The binder covers a surface of the ribosomal protein uL30, from a Candidatus Bathyarchaeota archaeon, made of loops and short helical stretches. Nonpolar side chains lie there among acidic ones, with the target's amino terminus to one side. The binder, a helical miniprotein of 89 residues, meets this surface mainly with its first helix and partly with its third.

Target sequence: MTDRKCLAVVRVRGVGDAHPQVEKTLELLHLTRNCHITLIDDRPSFIGMLKKITHFVTWGEITKDHVYLLFNKRGKLMGNKKVDDEYAQRIGFKNLEKLAEATHQLEVEFSDLPDMKPVFRAHPPKKGYKGKLKRSYTVGGVTGYRGEAINKLIEKMA

Starting binder sequence: NQFEIAAFMLRVKERKAEKEFRHMARAILAAGESGELSPGQVEARLAQLARKEQAVQRGFARERERIRQAARAHGMGPFFERVVRRLYQ

Predicted complex (target, then binder):
């Protein structure tokens, strides 16, 4: 059995007339608006959730450096306070880099972080998405699994 | 809140320990596949590892209970239970 991998999930489309189950799944993942990003892992239950919402999100294996980028650029505590080294130290880590490393290694679940908003609110990617939003990444579109390519998208959105 | 942070950090330590035990179990199994350990040696080492893991898990449970009782003493019992439910869901 291999260790689980940290995944970033990016919401890329609105849900106009989507099935109520899709809206519920997006709410459970805290992906309530376009350009929201969250961190999960590849456990079977999360993969099942991603399959239900595949037409509205894109996801892939995020690196430690990109977890740090999201914390540093887009992380928000309750009250819209910045996520920084002081926060990391307050909850038991040497600095934000070590917190990002622990999160990437799944020693910490992003949604479990005290005082942290469980979503990153990012901007639309610079130069837009490359491909049609209603088509899968694997055939030149935007949605669904994109593997490590998620990291380039995150850079354009942070 | 000191009780949420304490429970959170305990859960982090618990996950690190779980990961270490999985790693050790995989190493024992790999040694059996390579022929370095006999099937009997593999079984014995896995049994010993399981006993160690159970002892470690009991230690985490005791510490979680200590934090729970401290939270109750400060009138924060229901809050602590919500924190635990979130961390162990």
């Amino acid at each position: 059995m291999t260790d689980r991998k940290c995944l970033a999930v990016v919401r890329v489309r609105g849900v106009g007339d989507a099935h109520p189950q899709v809206e519920k799944t997006l709410e459970l993942l805290h992906l309530t608006r376009n350009c929201h990003i969250t961190l999960i892992d590849d456990r079977p239950s999360f993969i099942g959730m991603l399959k239900k919402i595949t037409h509205f999100v894109t996801w892939g294996e995020i690196t430690k450096d990109h977890v740090y980028l999201l914390f540093n650029k887009r992380g928000k505590l309750m009250g819209n306070k910045k996520v920084d080294d002081e926060y990391a130290q307050r909850i038991g880590f040497k600095n934000l880099e070590k917190l990002a490393e622990a999160t990437h290694q799944l020693e910490v679940e992003f949604s479990d972080l005290p005082d942290m908003k469980p979503v990153f609110r990012a901007h639309p990617p610079k130069k837009g998405y490359k491909g049609k939003l209603k088509r899968s990444y694997t055939v030149g579109g935007v949605t669904g699994y994109r593997g490590e390519a998620i990291n380039k998208l995150i850079e354009k959105m942070a | 809140n000191q009780f949420e942070i304490a429970a959170f950090m305990l859960r982090v330590k618990e996950r690190k320990a779980e990961k270490e035990f999985r790693h050790m179990a995989r190493a024992i199994l790999a040694a059996g596949e390579s022929g370095e350990l006999s099937p009997g040696q593999v079984e014995a080492r896995l049994a010993q590892l399981a006993r160690k893991e159970q002892a470690v898990q009991r230690g985490f449970a005791r510490e979680r209970e200590r934090i729970r009782q401290a939270a109750r003493a400060h009138g924060m019992g229901p809050f602590f239970e919500r924190v635990v439910r979130r961390l162990y869901q």

All structures here, and all verdicts on whether binding rises, falls or holds, come from computation rather than measurement. Every mutation is in the binder, and each variant is compared with its parent, the best design up to that point.

## Lys16 to Tyr

Lys16, on the first helix, rests against target Glu107. With tyrosine in its place, the modelled interaction gets weaker. The variant has no reliable placement on the target, so its contacts cannot explain the loss, and the starting design remains the parent.

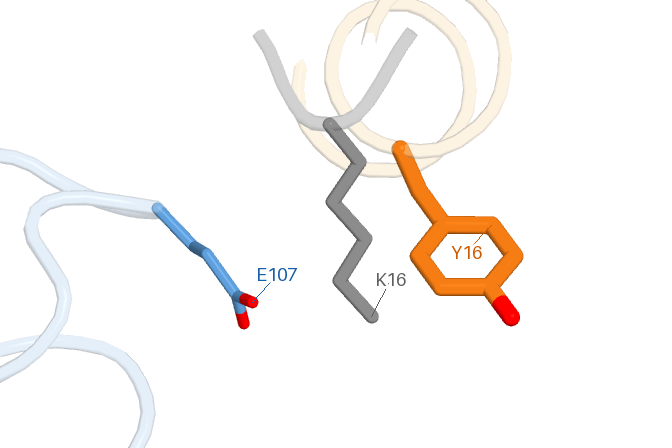
Lys16 to Tyr beside target Glu107, with the old side chain gray, the new one orange and target residues blue. Throughout, dashed lines are the polar contacts of just the one model drawn; the description keeps to bonds found in a majority of the models.

## Arg15 to Gln and Arg26 to Lys

Both arginines lie on the first helix. Arg15 forms salt bridges with target Glu109 and Asp112, while Arg26 pairs with target Asp3 and hydrogen-bonds to the backbone of target Met1. Replacing them together makes the modelled interaction much weaker and leaves the binding geometry uncertain. Glutamine gives up a charge and lysine has fewer hydrogen-bond donors than arginine, but their effects cannot be separated here.

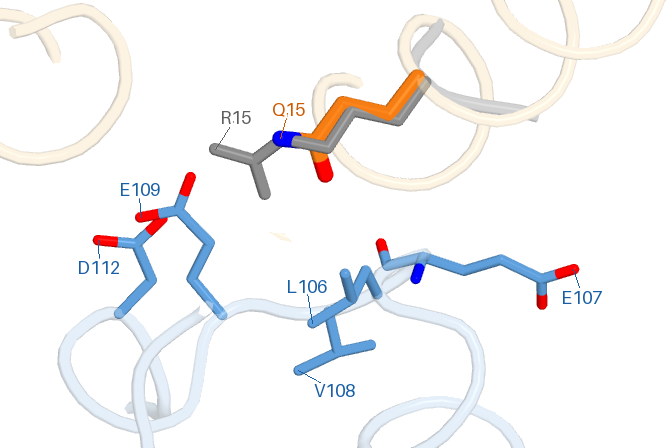
Arg15 to Gln near target Glu109 and Asp112, with the variant laid onto the parent's pose.

## Glu4 to Trp and Met9 to Gln

Early in the first helix, Glu4 touches target Pro114, and Met9 lies against target Ile91 and Gly92. The modelled interaction gets stronger, and this variant becomes the parent. Trp4 spreads over target Pro114 and Asp115, while Gln9 keeps contact with target Ile91 and adds a hydrogen bond to its backbone. Binder Arg26 loses its bond to target Met1.

Aromatic rings stack well on proline, and an amide is a natural partner for exposed backbone. Either mutation, or both, could account for the gain.

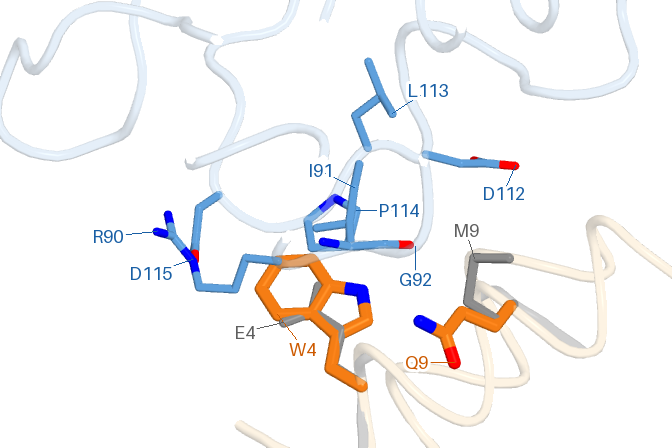
Glu4 to Trp and Met9 to Gln, with target Ile91, Gly92, Pro114 and Asp115.

## Gln9 to Tyr

Gln9 both touches target Ile91 and bonds to its backbone. Tyrosine here leaves the modelled interaction far weaker, with no dependable pose. The ring may be too bulky and rigid for a place that accepts the slender chains of methionine and glutamine.

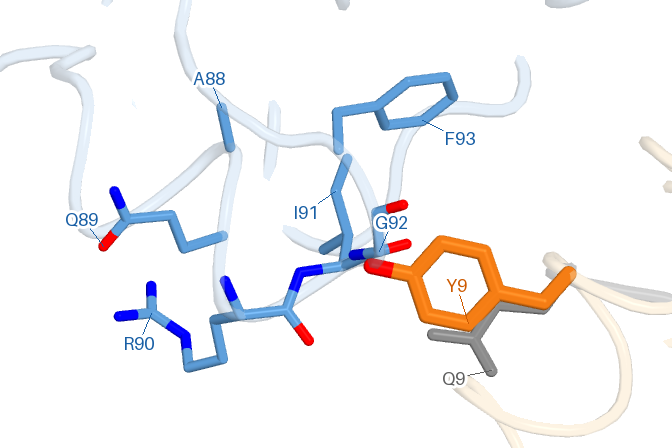
Gln9 to Tyr near target Ile91 and Gly92, with the variant laid onto the parent's pose.

## Lys16 to Tyr alongside Trp4 and Gln9

In the current parent, Lys16 still leans on target Glu107. Tyrosine again weakens the modelled interaction. This time the complex can be interpreted, and Tyr16 makes no lasting contact with the target. The ring apparently cannot settle where the flexible lysine chain does.

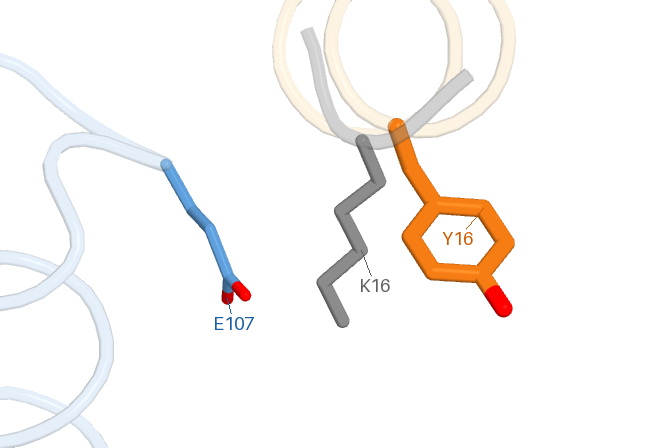
Lys16 to Tyr beside target Glu107.

## Ile5 to Thr and Phe8 to Trp

Ile5 touches target Ile91. One helical turn along, Phe8 nestles among target Ile91, Phe93, Val108, Asp112, Leu113 and Pro114, the nonpolar center of the site. The modelled interaction becomes much weaker, and the binder's position can no longer be trusted. Threonine brings a hydroxyl to a greasy surface and tryptophan may overfill the space, though neither is tested alone.

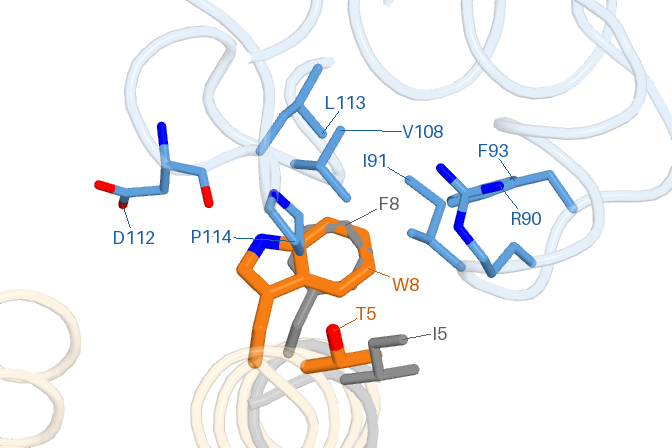
Ile5 to Thr and Phe8 to Trp, with target Ile91, Phe93, Val108, Leu113 and Pro114.

## Lys19 to Val

Midway along the first helix, Lys19 donates a hydrogen bond to target Gln105. The valine variant has a weaker modelled interaction. Val19 touches target Met1 instead, and binder Lys16 comes away from target Glu107. A small nonpolar contact seems a poor exchange for a long side chain with a polar tip.

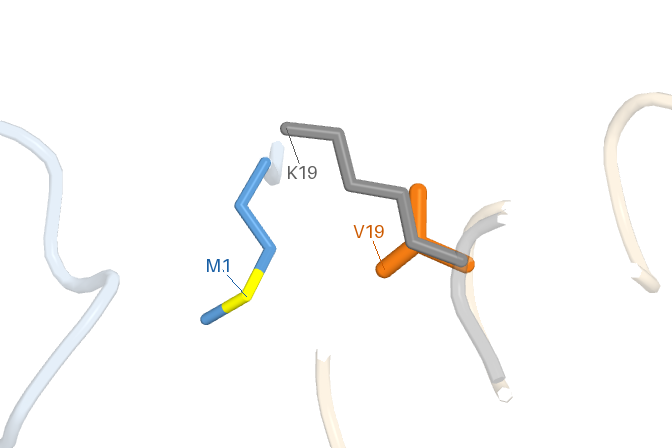
Lys19 to Val near target Met1, with the parent laid onto the variant's pose.

## Arg86 to Phe

From the third helix, Arg86 hydrogen-bonds to the backbone of target Ser111. Phenylalanine weakens the modelled interaction. Its ring lies against target Ser111 and Asp112 but cannot donate the bond, which probably matters more than added packing on this polar edge.

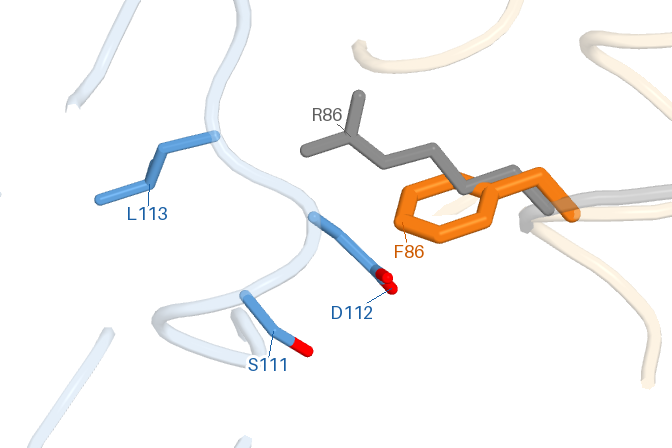
Arg86 to Phe beside target Ser111 and Asp112.

## Lys16 to Asn

Asparagine replaces the lysine that lies along target Glu107, and the modelled interaction gets much weaker. Asn16 only grazes the glutamate. The damage also spreads along the helix, as binder Phe8, Val12 and Arg15 lose their packing against target Asp112, Val108 and Glu109, respectively. A short polar side chain that favors helices poorly may unsettle this whole stretch.

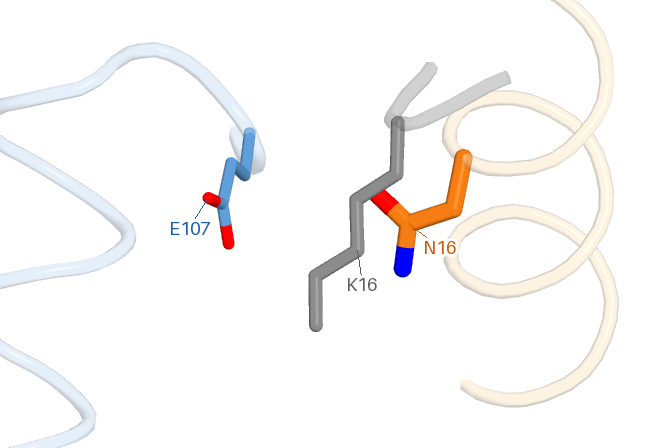
Lys16 to Asn beside target Glu107.

## Arg15 to His

In this parent, Arg15 lies against target Glu107 and Glu109 and forms salt bridges with target Glu109 and Asp112. With histidine, the modelled interaction is weaker. His15 retains only the Glu107 contact, while binder Val12 and Lys16 lose theirs with target Val108 and Glu107. Shorter and mostly uncharged, histidine is likely unable to bridge the acidic groups.

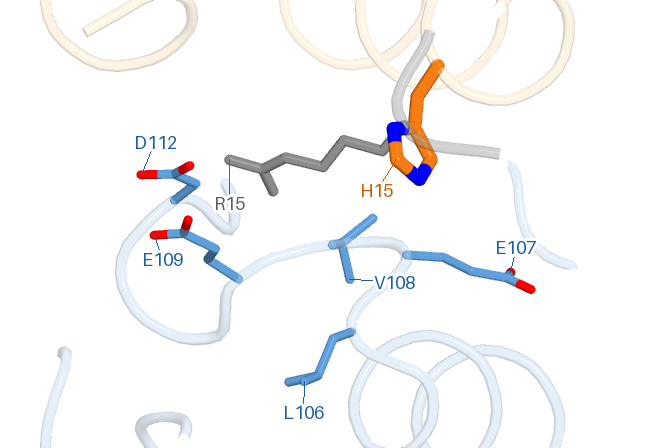
Arg15 to His among target Glu107, Glu109 and Asp112.

## Gln89 to Leu

Gln89, the binder's carboxy-terminal residue, has no persistent contact with the target. Leucine there makes the modelled interaction weaker. It finds no steady partner either, and binder Lys16 loses touch with target Glu107. The local contacts do not explain this result.

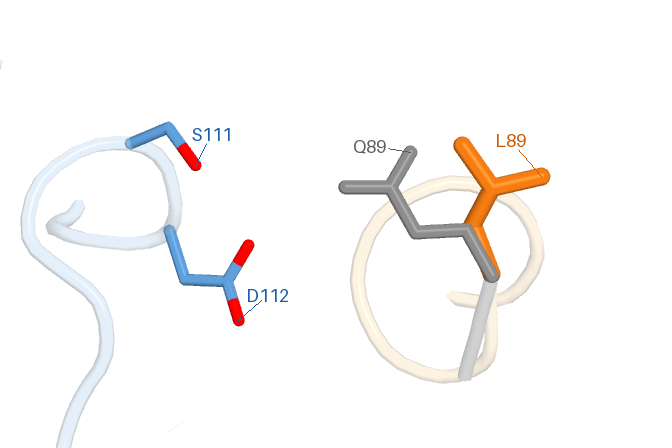
Binder Gln89 to Leu, with target Ser111 and Asp112.

## Gln89 to His

The same loosely placed glutamine becomes histidine. The modelled interaction is essentially unchanged, and the parent is kept. His89 brushes target Arg43 and binder Val12 picks up target Phe93, with no clear net benefit. The chain end seems to tolerate this other polar residue.

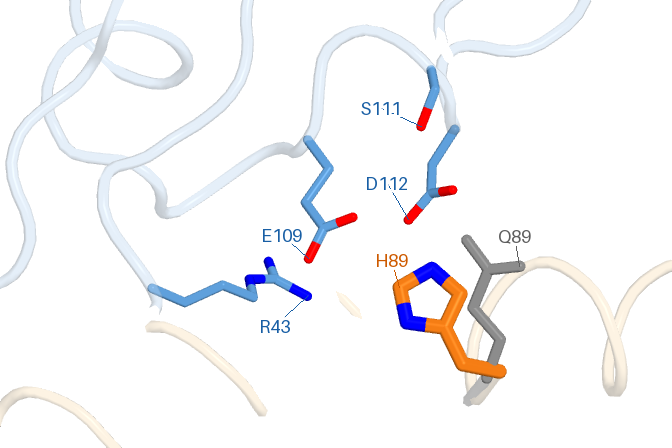
Binder Gln89 to His, with target Arg43, Ser111 and Asp112.

## Lys16 to His

Histidine takes the place of Lys16 against target Glu107. The result is a weaker modelled interaction. Like tyrosine, His16 holds no stable contact with the target, suggesting that a flat ring fits this position poorly.

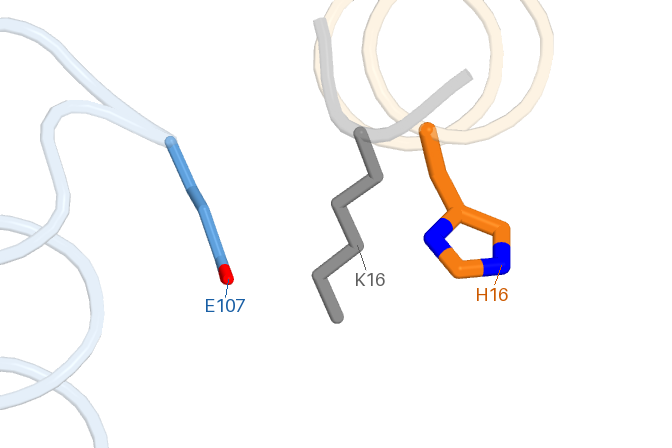
Lys16 to His beside target Glu107.

## Lys16 to Ile

This mutation swaps the lysine resting on target Glu107 for a branched hydrocarbon. The modelled interaction gets stronger, and the variant becomes the parent. Ile16 keeps the contact with the glutamate despite having no charge.

Lysine's useful part here may therefore be its carbon chain. Isoleucine offers similar aliphatic surface with less flexibility to lose on binding, whereas tyrosine, histidine and asparagine all fail to maintain the packing.

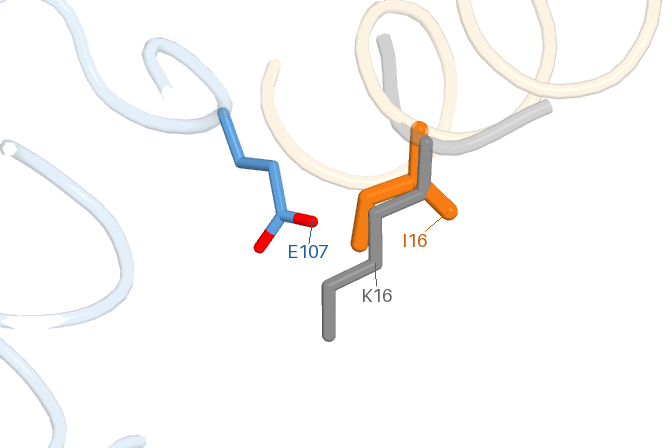
Lys16 to Ile beside target Glu107.

## Gln9 to Ser

Gln9 packs against target Ile91 while bonding to its backbone. Shortening it to serine makes the modelled interaction far weaker. Ser9 keeps the hydrogen bond but loses the packing. Elsewhere, binder Arg15 leaves target Glu107 and binder Arg26 loses its salt bridge to target Asp3, although binder Arg86 gains one with target Asp112. The hydrogen bond alone appears insufficient without a chain long enough to cover the isoleucine.

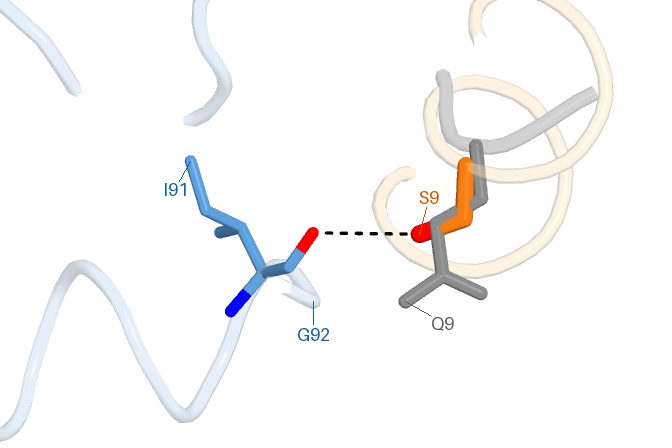
Gln9 to Ser beside target Ile91 and Gly92.

## Arg15 to Ile

Arg15 runs past target Glu107 to pair with target Glu109 and Asp112. Isoleucine here weakens the modelled interaction greatly. Ile15 touches only Glu107, and the salt bridges are gone. In contrast to its neighbor at position 16, this residue seems to need its charge and reach, consistent with the histidine and glutamine variants.

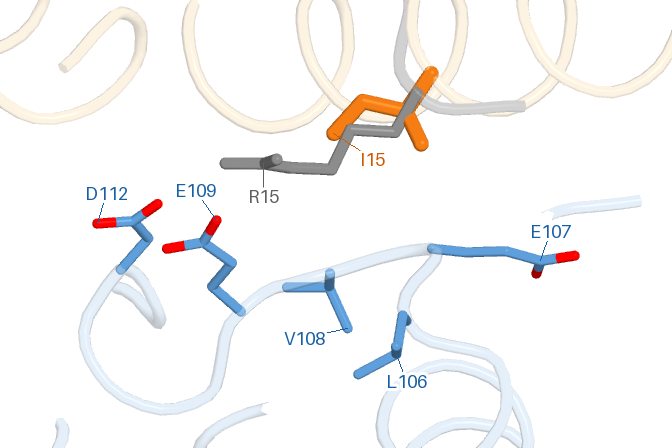
Arg15 to Ile among target Glu107, Glu109 and Asp112.

## Arg26 to Trp

In the current parent, Arg26 touches and hydrogen-bonds to target Thr2 and forms a salt bridge with target Asp3. With tryptophan, the modelled interaction gets stronger, and this variant is carried forward. Trp26 lies across target Met1, Thr2 and Asp3, and binder His23 gains contact with that aspartate. Broad coverage of the amino terminus may be worth more than an exposed ion pair, for which water competes.

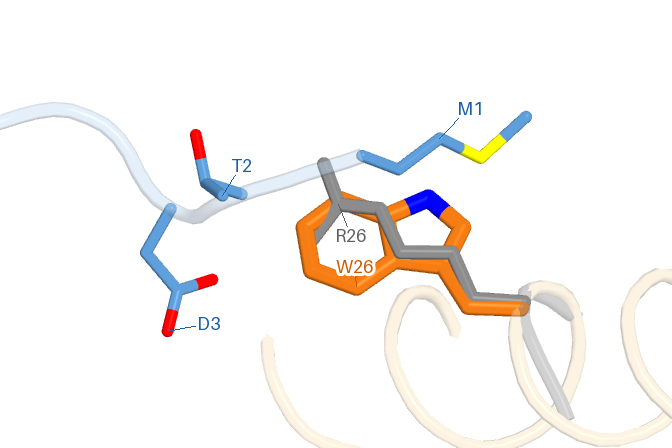
Arg26 to Trp beside target Met1, Thr2 and Asp3.

## Gln89 to Phe

The binder's terminal Gln89 now lightly touches target Ser111 and Asp112. Phenylalanine makes the modelled interaction much weaker, and no reliable pose emerges. Together with the leucine variant, this hints that nonpolar residues are unwelcome here, but such faint contacts cannot explain so large a loss.

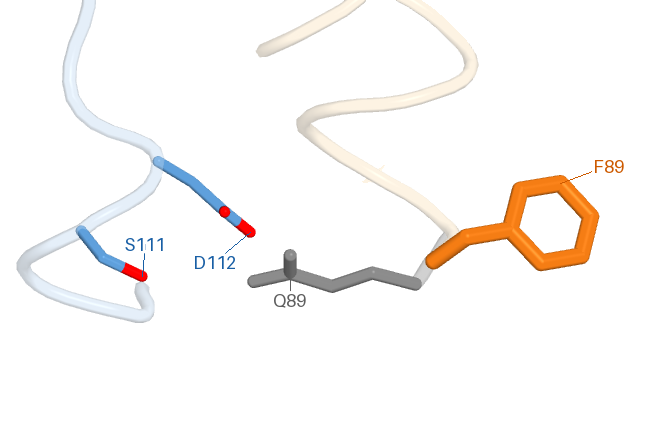
Binder Gln89 to Phe near target Ser111 and Asp112, with the variant laid onto the parent's pose.

## What the target asks of a binder

The best design carries Glu4 to Trp, Met9 to Gln, Lys16 to Ile and Arg26 to Trp. Its modelled interaction is far stronger than that of the starting design, and its interface is predicted with confidence.

Final binder sequence: NQFWIAAFQLRVKERIAEKEFRHMAWAILAAGESGELSPGQVEARLAQLARKEQAVQRGFARERERIRQAARAHGMGPFFERVVRRLYQ

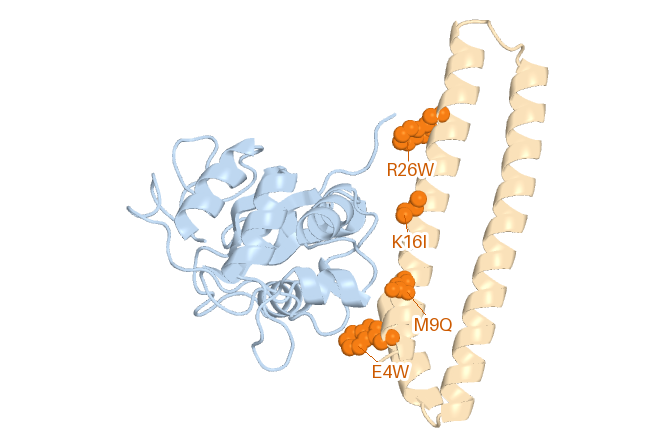
The final complex, with the target pale blue, the binder pale orange and the side chains that differ from the start as orange spheres.

The predictions favor a helix that sets Ile5, Phe8 and Val12 on the nonpolar patch around target Ile91, Val108 and Pro114. Beside these, position 9 suits a slender chain that both covers target Ile91 and bonds to its backbone. Tryptophans flank the interface, at position 26 on the target's amino terminus and at position 4 on target Pro114, although Trp4 is tested only together with Gln9.

Along the acidic stretch, the models prefer arginine at position 15 for target Glu109 and Asp112, but aliphatic isoleucine at position 16 against target Glu107. Long hydrogen-bond donors are favored at position 19, for target Gln105, and at position 86, for the backbone of target Ser111. In the final model, binder Arg22 and His23 also engage target Asp3, and binder Leu87 rests on target Asp112, though none of these is varied.

The predictions argue against shortening or neutralizing Arg15, placing tyrosine or serine at position 9, and putting rings or asparagine at position 16. They also disfavor the combination of Thr5 and Trp8, and nonpolar replacements at positions 19, 86 and 89.